Mutating a minibinder against a cyanobacterial anti-sigma factor antagonist

The target is an anti-sigma factor antagonist from Cyanophyceae.

Target sequence: MSTQILKIYQPATHLLSAADSDDLKGWVHASLQQGVHTLLLDLRNVLFMDSRGLALLLVAHKQAKKMGATLALCGVQEQVLMVLKLSNLHQLFPMYSSPEDYQTSVAS

Starting binder: DDIEEKLAVIKIAMARNGKKYRKLIENQYKKYLSDPGISKEMRKILKKIFKKLLKNSKKDLKAAKKEVKLLQ

Modelled complex:
């Protein structure tokens, strides 16, 4: 059985929406097929998120959980954080300030 | 938790908080535009995003309100 595998993806888009996120969907699918234990989504370039992007994150969360993996977020910007809080979904995702912060926190 | 229930919660939250959601978009857009270092290219990108978000929020709010009415 493989050890803990981390895959990190940084979307280039400034708007996270399902219609504009085909690359993200593909990355999630491919990473889960590789037996990843953690998917770390670095949202530093994402300035805005709409309800479609929120649904995308929720679907990705479900897919990861089904495969025994975790979807974590980092680099979450102000508007994106507020949208997560408005829908009370911020508690579903472990959040870190950066990929380095994630790696430091799990090395404990 | 059941993903279908959470997707329904998202729809209800957006319907109930549509004005607040749009205000968050407007405030953040203004915040980014107020940065004196912002490039001309980034201003164009932000403008396109802002227009798309407002259009989508109107559409989503109408759909959510219609769905809630049908349940009554």
């Amino acid at each position: 059985m493989s050890t803990q595998i981390l895959k990190i993806y940084q979307p280039a888009t400034h708007l996270l929406s399902a219609a504009d996120s085909d690359d993200l969907k593909g990355w999630v699918h491919a990473s889960l097929q590789q037996g990843v234990h953690t998917l770390l989504l670095d949202l530093r370039n994402v300035l805005f998120m709409d309800s479609r992007g929120l649904a995308l994150l929720l679907v990705a969360h479900k897919q990861a959980k089904k495969m025994g993996a975790t979807l974590a977020l980092c680099g979450v910007q102000e508007q994106v954080l507020m949208v997560l809080k408005l829908s009370n979904l911020h508690q579903l995702f472990p959040m870190y300030s950066s990929p380095e912060d994630y790696q430091t926190s799990v090395a404990s | 938790d059941d993903i279908e229930e959470k997707l329904a919660v998202i729809k209800i939250a957006m319907a109930r908080n549509g004005k607040k959601y749009r205000k968050l978009i407007e405030n953040q857009y203004k915040k980014y535009l107020s940065d004196p270092g912002i490039s001309k290219e980034m201003r164009k990108i932000l403008k396109k995003i802002f227009k798309k978000l407002l259009k989508n929020s109107k559409k989503d709010l109408k759909a959510a309100k219609k769905e809630v009415k049908l349940l009554q």

All structures and effects on binding are computed, and none has been tested by experiment.

1. The first mutant carries I3->E and L24->I, both in the binder's first helix. In the starting design, our reference, I3 lies against target L58, V59 and K62, and L24 against target M82. Might this mutant be expected to bind more poorly? No; binding should be similar, and the reference stays. E3 keeps only target V59, while I24 still meets M82. Position 3 apparently need not be hydrophobic.

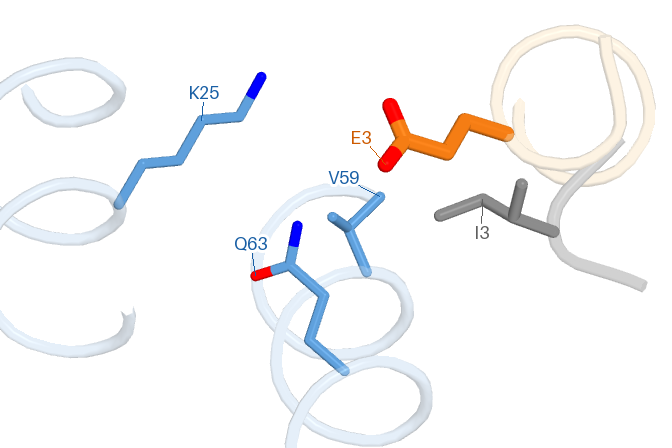
I3->E near target K25, V59 and Q63, with the old binder laid onto the new pose; in the close-ups, old side chains are gray, new ones orange and target residues blue. The close-ups each come from a single predicted structure, whose polar contacts are dashed; only those that persist from model to model count as bonds in the text.

2. Next come N17->F in the first helix and L46->R and K52->I in the second. N17 rests on target L86, L46 grazes target L47 and F48, and K52 touches target L15 and forms a salt bridge with target D20. Is the combination expected to enhance affinity or reduce it? To reduce it greatly. The mutant has no reliable modeled pose, so contacts cannot explain the result. Losing a salt bridge and placing a charge beside hydrophobic residues are both plausible costs.

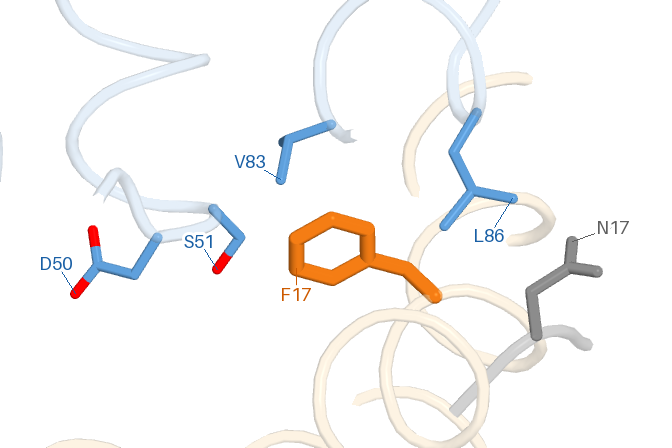
N17->F near target D50, S51, V83 and L86, with the mutant laid onto the earlier design's pose.

3. Now take L7->F and I49->D. Binder L7 touches target A55, and I49 sits against target H14, L15 and F48. Which is predicted to bind more tightly, this mutant or the reference? The reference, by far. Again the binder cannot be placed with confidence. Aspartate would pay to shed its water in such a greasy spot, though the bulkier F7 could also be responsible.

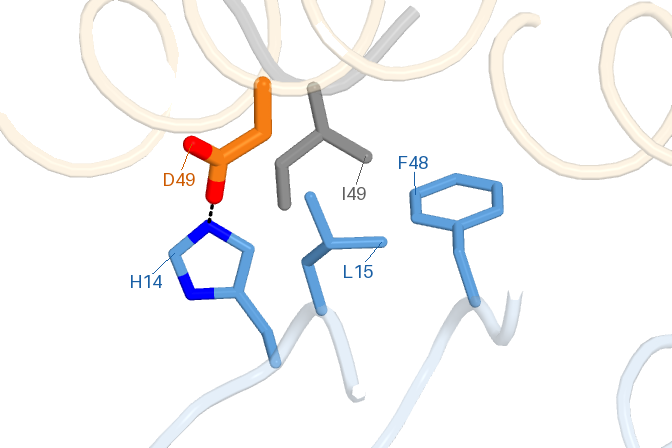
I49->D with target H14, L15 and F48.

4. This mutant combines A13->V and N56->Q. A13 only brushes target L86 and S87, while N56 leans on target R52. Would it bind more weakly than the reference, or more strongly? More strongly, the prediction says, and it becomes the reference. V13 reaches target S87, whereas Q56 hardly meets target D50 and R52. Binder L7 also gains target R52, and I10 gains S51 and A55, although binder M14 loses S51. A snugger first helix may explain the gain, but neither mutation is tested alone.

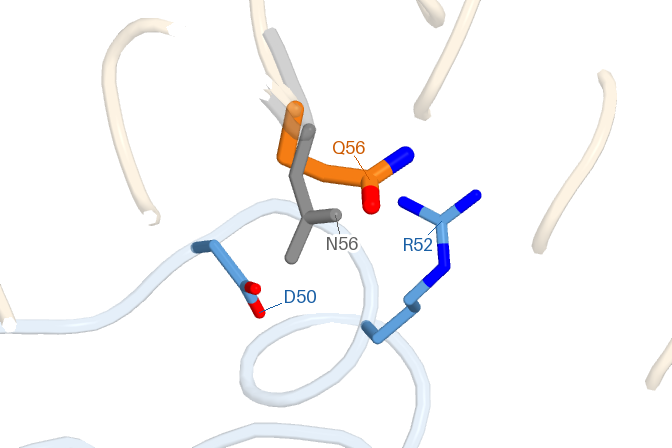
N56->Q with target D50 and R52.

5. Consider L7->V, K20->A and I49->M. L7 now touches target S51, R52 and A55, K20 lies along target L86, and I49 meets target H14, L15 and F48. Might we expect poorer binding? Yes, poorer binding is expected. M49 keeps the same partners, but V7 retains only A55 and A20 scarcely reaches L86. Shortening these two side chains probably leaves target surface uncovered.

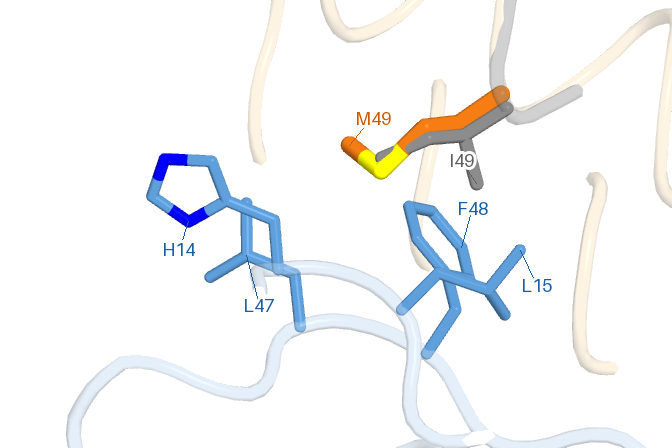
I49->M with target H14, L15, L47 and F48.

6. Here the mutations are L7->E, I10->P and L53->N. Both L7 and I10 touch target S51 and A55, with L7 also on R52 and I10 on L54; L53 covers target L15, F48 and D50. Should affinity rise or fall? It is expected to fall steeply. E7 makes no lasting contact, P10 loses target S51, and N53 merely skims its neighbors. Hydrophobic contact shrinks on both helices, and proline, which lacks a backbone NH, may also distort the first.

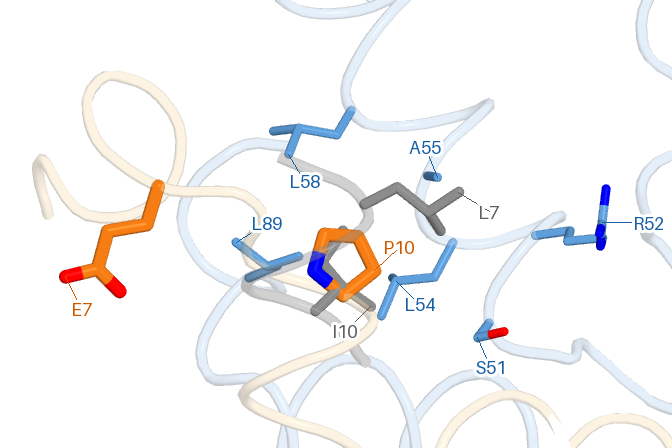
I10->P and L7->E with target S51, R52, L54, A55, L58 and L89.

7. The next mutant has Q28->P, Y32->F and L46->F. Q28 touches target F48 and Q79, Y32 rests on target L47 and F48, and L46 lightly touches that same pair. Compared with the reference, which binds more tightly in the model? The reference does, by a wide margin. F46 reaches target H14 and L47, but P28 loses F48, F32 slips almost out of contact, and the salt bridge from binder K31 to target E78 disappears. A proline within the helix may unsettle this stretch, and the missing tyrosine hydroxyl could matter too.

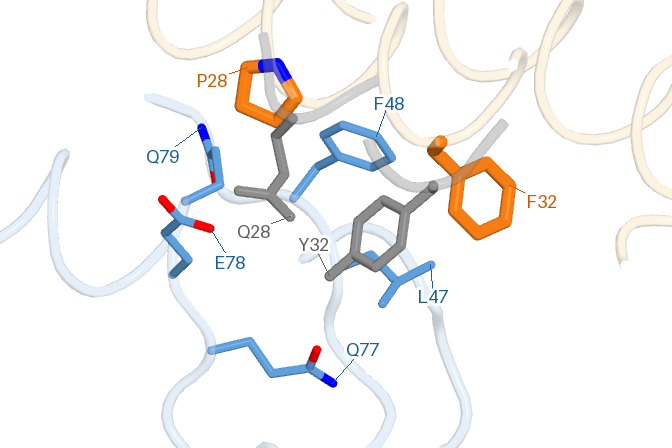
Q28->P and Y32->F with target L47, F48, Q77, E78 and Q79.

8. Y32->F now comes with Q28->M and D60->T. Q28 and Y32 both border target F48, and D60, in the second helix, hydrogen-bonds to target S51. Would predicted binding be weaker or stronger? Much weaker, most likely. No dependable pose emerges to explain it. Since there is no proline this time, suspicion of the shared Y32->F grows, though either of its companions could be costly.

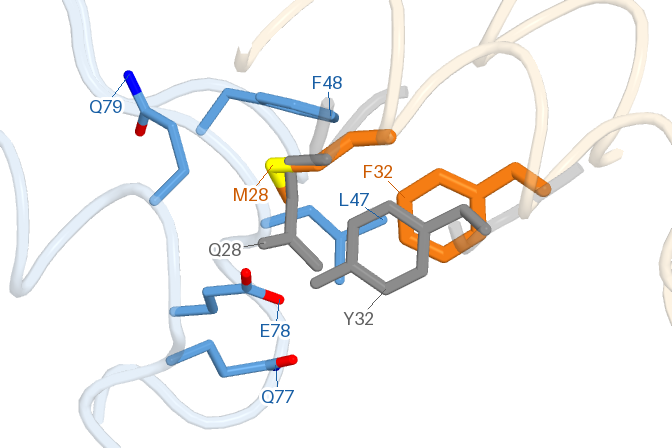
Q28->M and Y32->F with target L47, F48, Q77, E78 and Q79.

9. Take L24->E with L53->Q. L24 touches target M82, and L53 lies over target L15, F48 and D50. Might this mutant be expected to bind less well? Yes, far less well. E24 still meets M82, and Q53 keeps L15 and F48 while hydrogen-bonding to the backbone of target M49. Yet contact need not be favorable: burying polar groups against hydrophobic side chains probably costs more than the new bond returns.

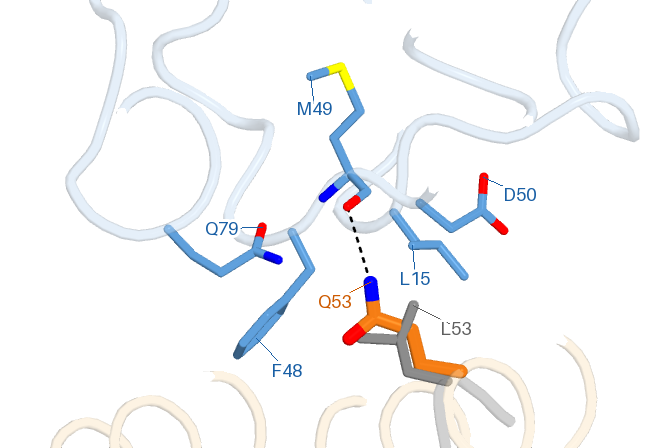
L53->Q with target L15, F48, M49, D50 and Q79.

10. This mutant brings K6->E, K31->R and D60->E. K6 touches target L58 and sits against the similarly charged target K62, K31 pairs with target E78, and D60 bonds to target S51. Is the set expected to be affinity-enhancing or affinity-reducing? Neither, so the reference stays. E6 forms a salt bridge with K62 and adds target A55 and V59, R31 all but loses E78, and E60 keeps its hydrogen bond. One ion pair may simply offset the other.

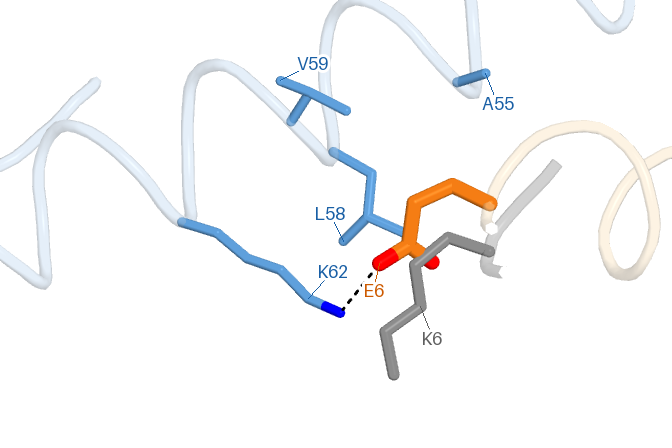
K6->E with target A55, L58, V59 and K62.

11. Now consider I3->M and D60->K. In the reference, I3 touches target V59 and D60 bonds to target S51. Which should bind more tightly, mutant or reference? The reference is predicted to. M3 spreads over target L58, V59 and K62, and K60 still bonds to S51, but binder K6 loses target K62 and L7 loses target R52. Position 60 lies near R52, so reversing its charge may be unfavorable even with the hydrogen bond intact.

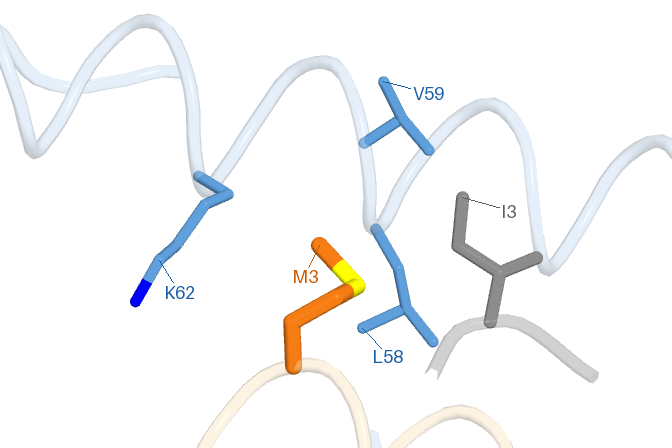
I3->M with target L58, V59 and K62, the old binder laid onto the new pose.

12. Along the first helix come K11->R, L24->I and Q28->S. K11 lies near the positive target R52, L24 touches target M82, and Q28 touches target F48 and Q79. Would the mutant bind more weakly or more strongly? More strongly in the model, so it becomes the reference. I24 adds target Q79, S28 keeps both partners, and binder Y32 gains a hydrogen bond to the backbone of target L47. R11 remains near R52. L24->I brought no gain in the first mutant, so the smaller S28 may be helping Y32 settle, though this is not isolated.

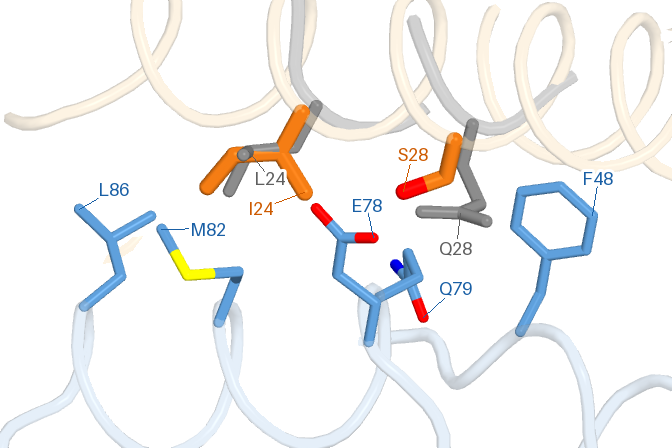
Q28->S and L24->I with target F48, E78, Q79, M82 and L86.

13. I3->E returns, alongside M14->L and L46->I. I3 now touches target K25 and V59, M14 grazes target V83, and L46 grazes target L47 and F48. Might binding be expected to suffer? No; it should improve, and this mutant is the new reference. E3 keeps V59, forms a salt bridge with K25 and hydrogen-bonds to target S21. L14 meets target S51, I46 closes on L47 and F48, and binder Y32 adds a bond to the backbone of target Q79. Since I3->E gave no gain earlier, its value may depend on the surrounding mutations.

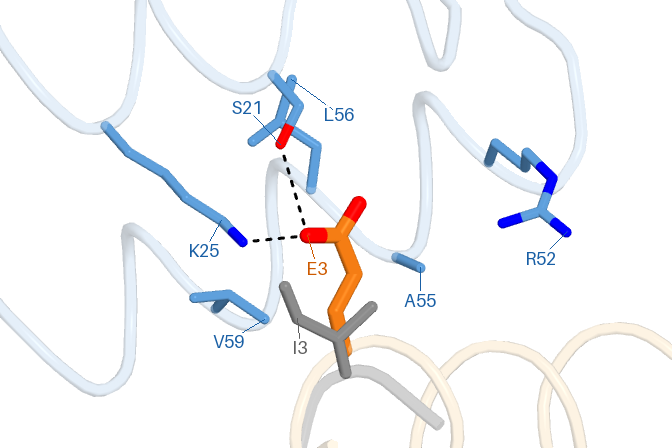
I3->E with target S21, K25, R52, A55, L56 and V59.

14. Next are S28->N, L53->V and Q56->N. S28 touches target Q79, L53 touches target F48 and D50, and Q56 brushes target D50 and S51. Are they expected to raise affinity or lower it? To lower it. N28 keeps Q79 and N56 meets target R52, but V53 touches only target L15, and distant binder E3 loses target S21 and V59. Valine may be too short to reach F48, suggesting that size matters at 53 as well as hydrophobicity.

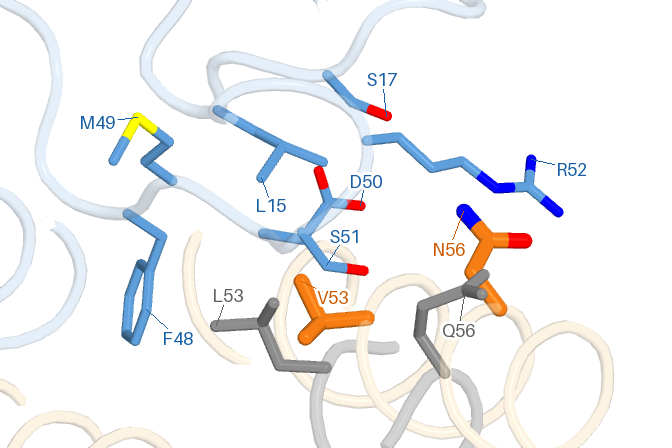
L53->V and Q56->N with target L15, S17, F48, M49, D50, S51 and R52.

15. This mutant has E3->G, R11->M and Y32->F. E3 engages target S21, K25 and V59, and R11 sits near target R52. Y32 rests on target L47 and F48 and bonds to the backbone of L47 and Q79. Which is the tighter predicted binder, this or the reference? The reference, by a long way. G3 and M11 make only glancing contact, and F32 keeps the ring contacts without the hydrogen bonds. Binder E4 also loses its salt bridge to target R52. Stripping away these polar links probably outweighs any relief of repulsion at position 11.

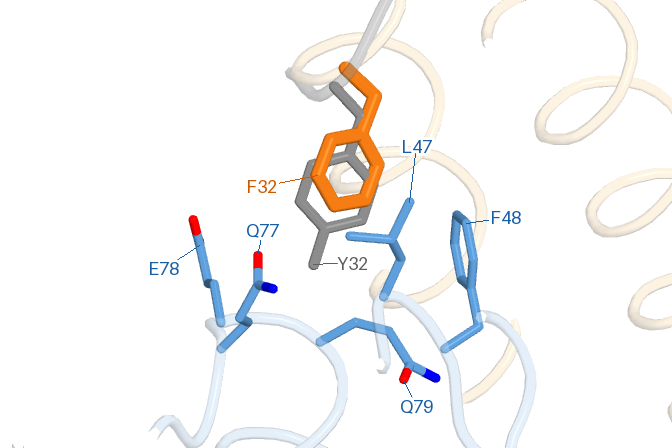
Y32->F with target L47, F48, Q77, E78 and Q79.

16. Take K6->I, L7->Y and I10->E. K6 lies across target A55, L58 and V59 near K62, L7 touches target S51 and R52, and I10 nestles among target S51, L54, A55 and L58. Would binding be weaker or stronger? Weaker, the model suggests. I6 keeps those partners and touches K62, but Y7 meets only A55, and E10 loses S51 and L58. A carboxylate probably suits this hydrophobic patch poorly, and tyrosine may not fit where leucine did.

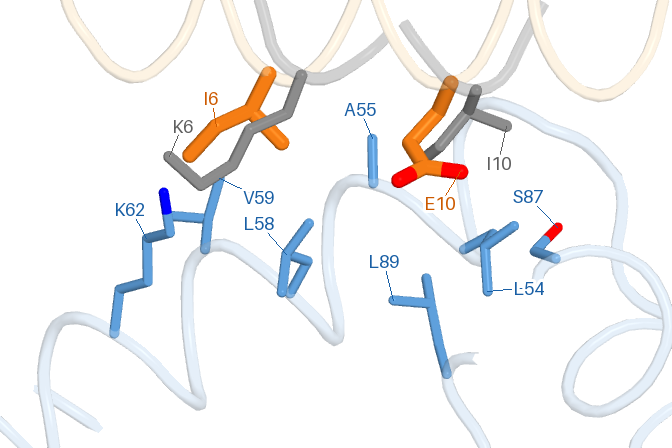
I10->E and K6->I with target L54, A55, L58, V59, K62, S87 and L89.

17. Now pair Y29->W with D60->A. Y29 just brushes target F48, and D60 hydrogen-bonds to target S51. Might this pair be expected to weaken binding? Yes, and greatly. W29 comes no closer to engaging F48, while A60 has no persistent contact. Losing the bond to S51 is a likely cause, consistent with the tolerance of glutamate at 60, although the larger ring at 29 could disturb the binder's own fold.

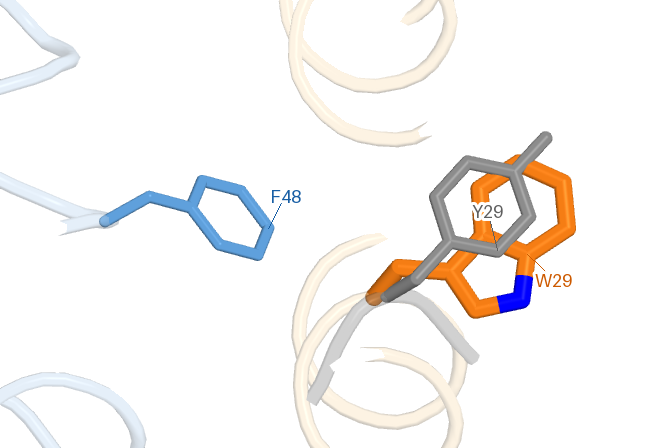
Y29->W with target F48.

18. Consider V13->I, S34->K and I38->F. V13 touches target S87, while neither S34 nor I38, which sits in the loop between the binder's helices, holds a regular contact. Is the combination expected to enhance affinity or reduce it? Neither, and the reference stays. I13 keeps S87, K34 remains clear of the target, and F38 reaches target L47. An extra contact at the rim seems to add little.

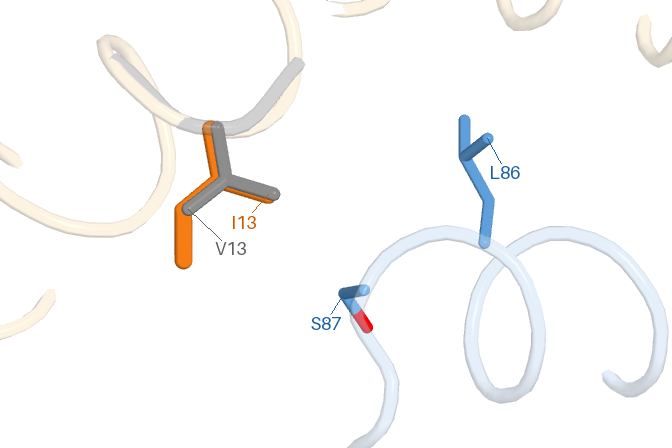
V13->I with target L86 and S87.

The best design is mutant 13, predicted to bind far better than the start and modeled with a confident interface. It carries I3->E, K11->R, A13->V, M14->L, L24->I, Q28->S, L46->I and N56->Q.

Final binder: DDEEEKLAVIRIVLARNGKKYRKIIENSYKKYLSDPGISKEMRKIIKKIFKKLLKQSKKDLKAAKKEVKLLQ

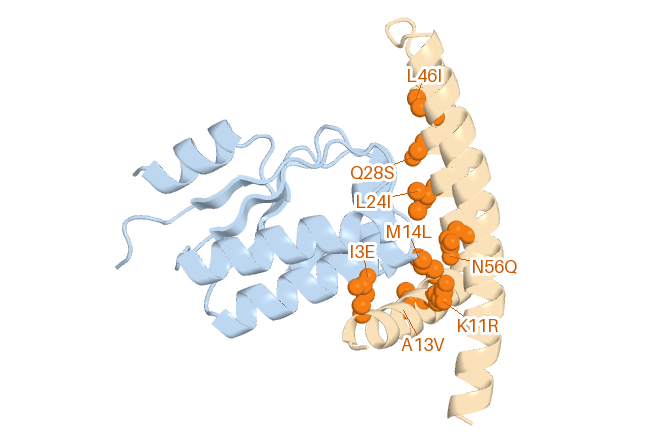
The whole final complex, with the target pale blue, the binder pale orange and side chains that differ from the start as orange spheres.

What does this target want? Because the mutations came in groups, each preference is an inference. The predictions favor medium-sized aliphatic side chains along the binder's first helix: L7, I10 and L14 against the target helix running from S51 to L58, V13 or I13 by target S87, and I24 against target Q79, M82 and L86. On the second helix they favor I46, I49 and L53 around target F48.

Around this core, the predictions favor specific polar partners: E3 for target S21 and K25, K31 for target E78, and an acid at 60 for target S51. They also favor a small serine at 28 and tyrosine at 32, whose hydroxyl can bond to the target's backbone; every mutant with phenylalanine there is predicted to bind far worse. The changes to avoid, on this evidence, are charged or polar groups at the hydrophobic positions, proline within the first helix, and smaller or aromatic replacements for L7.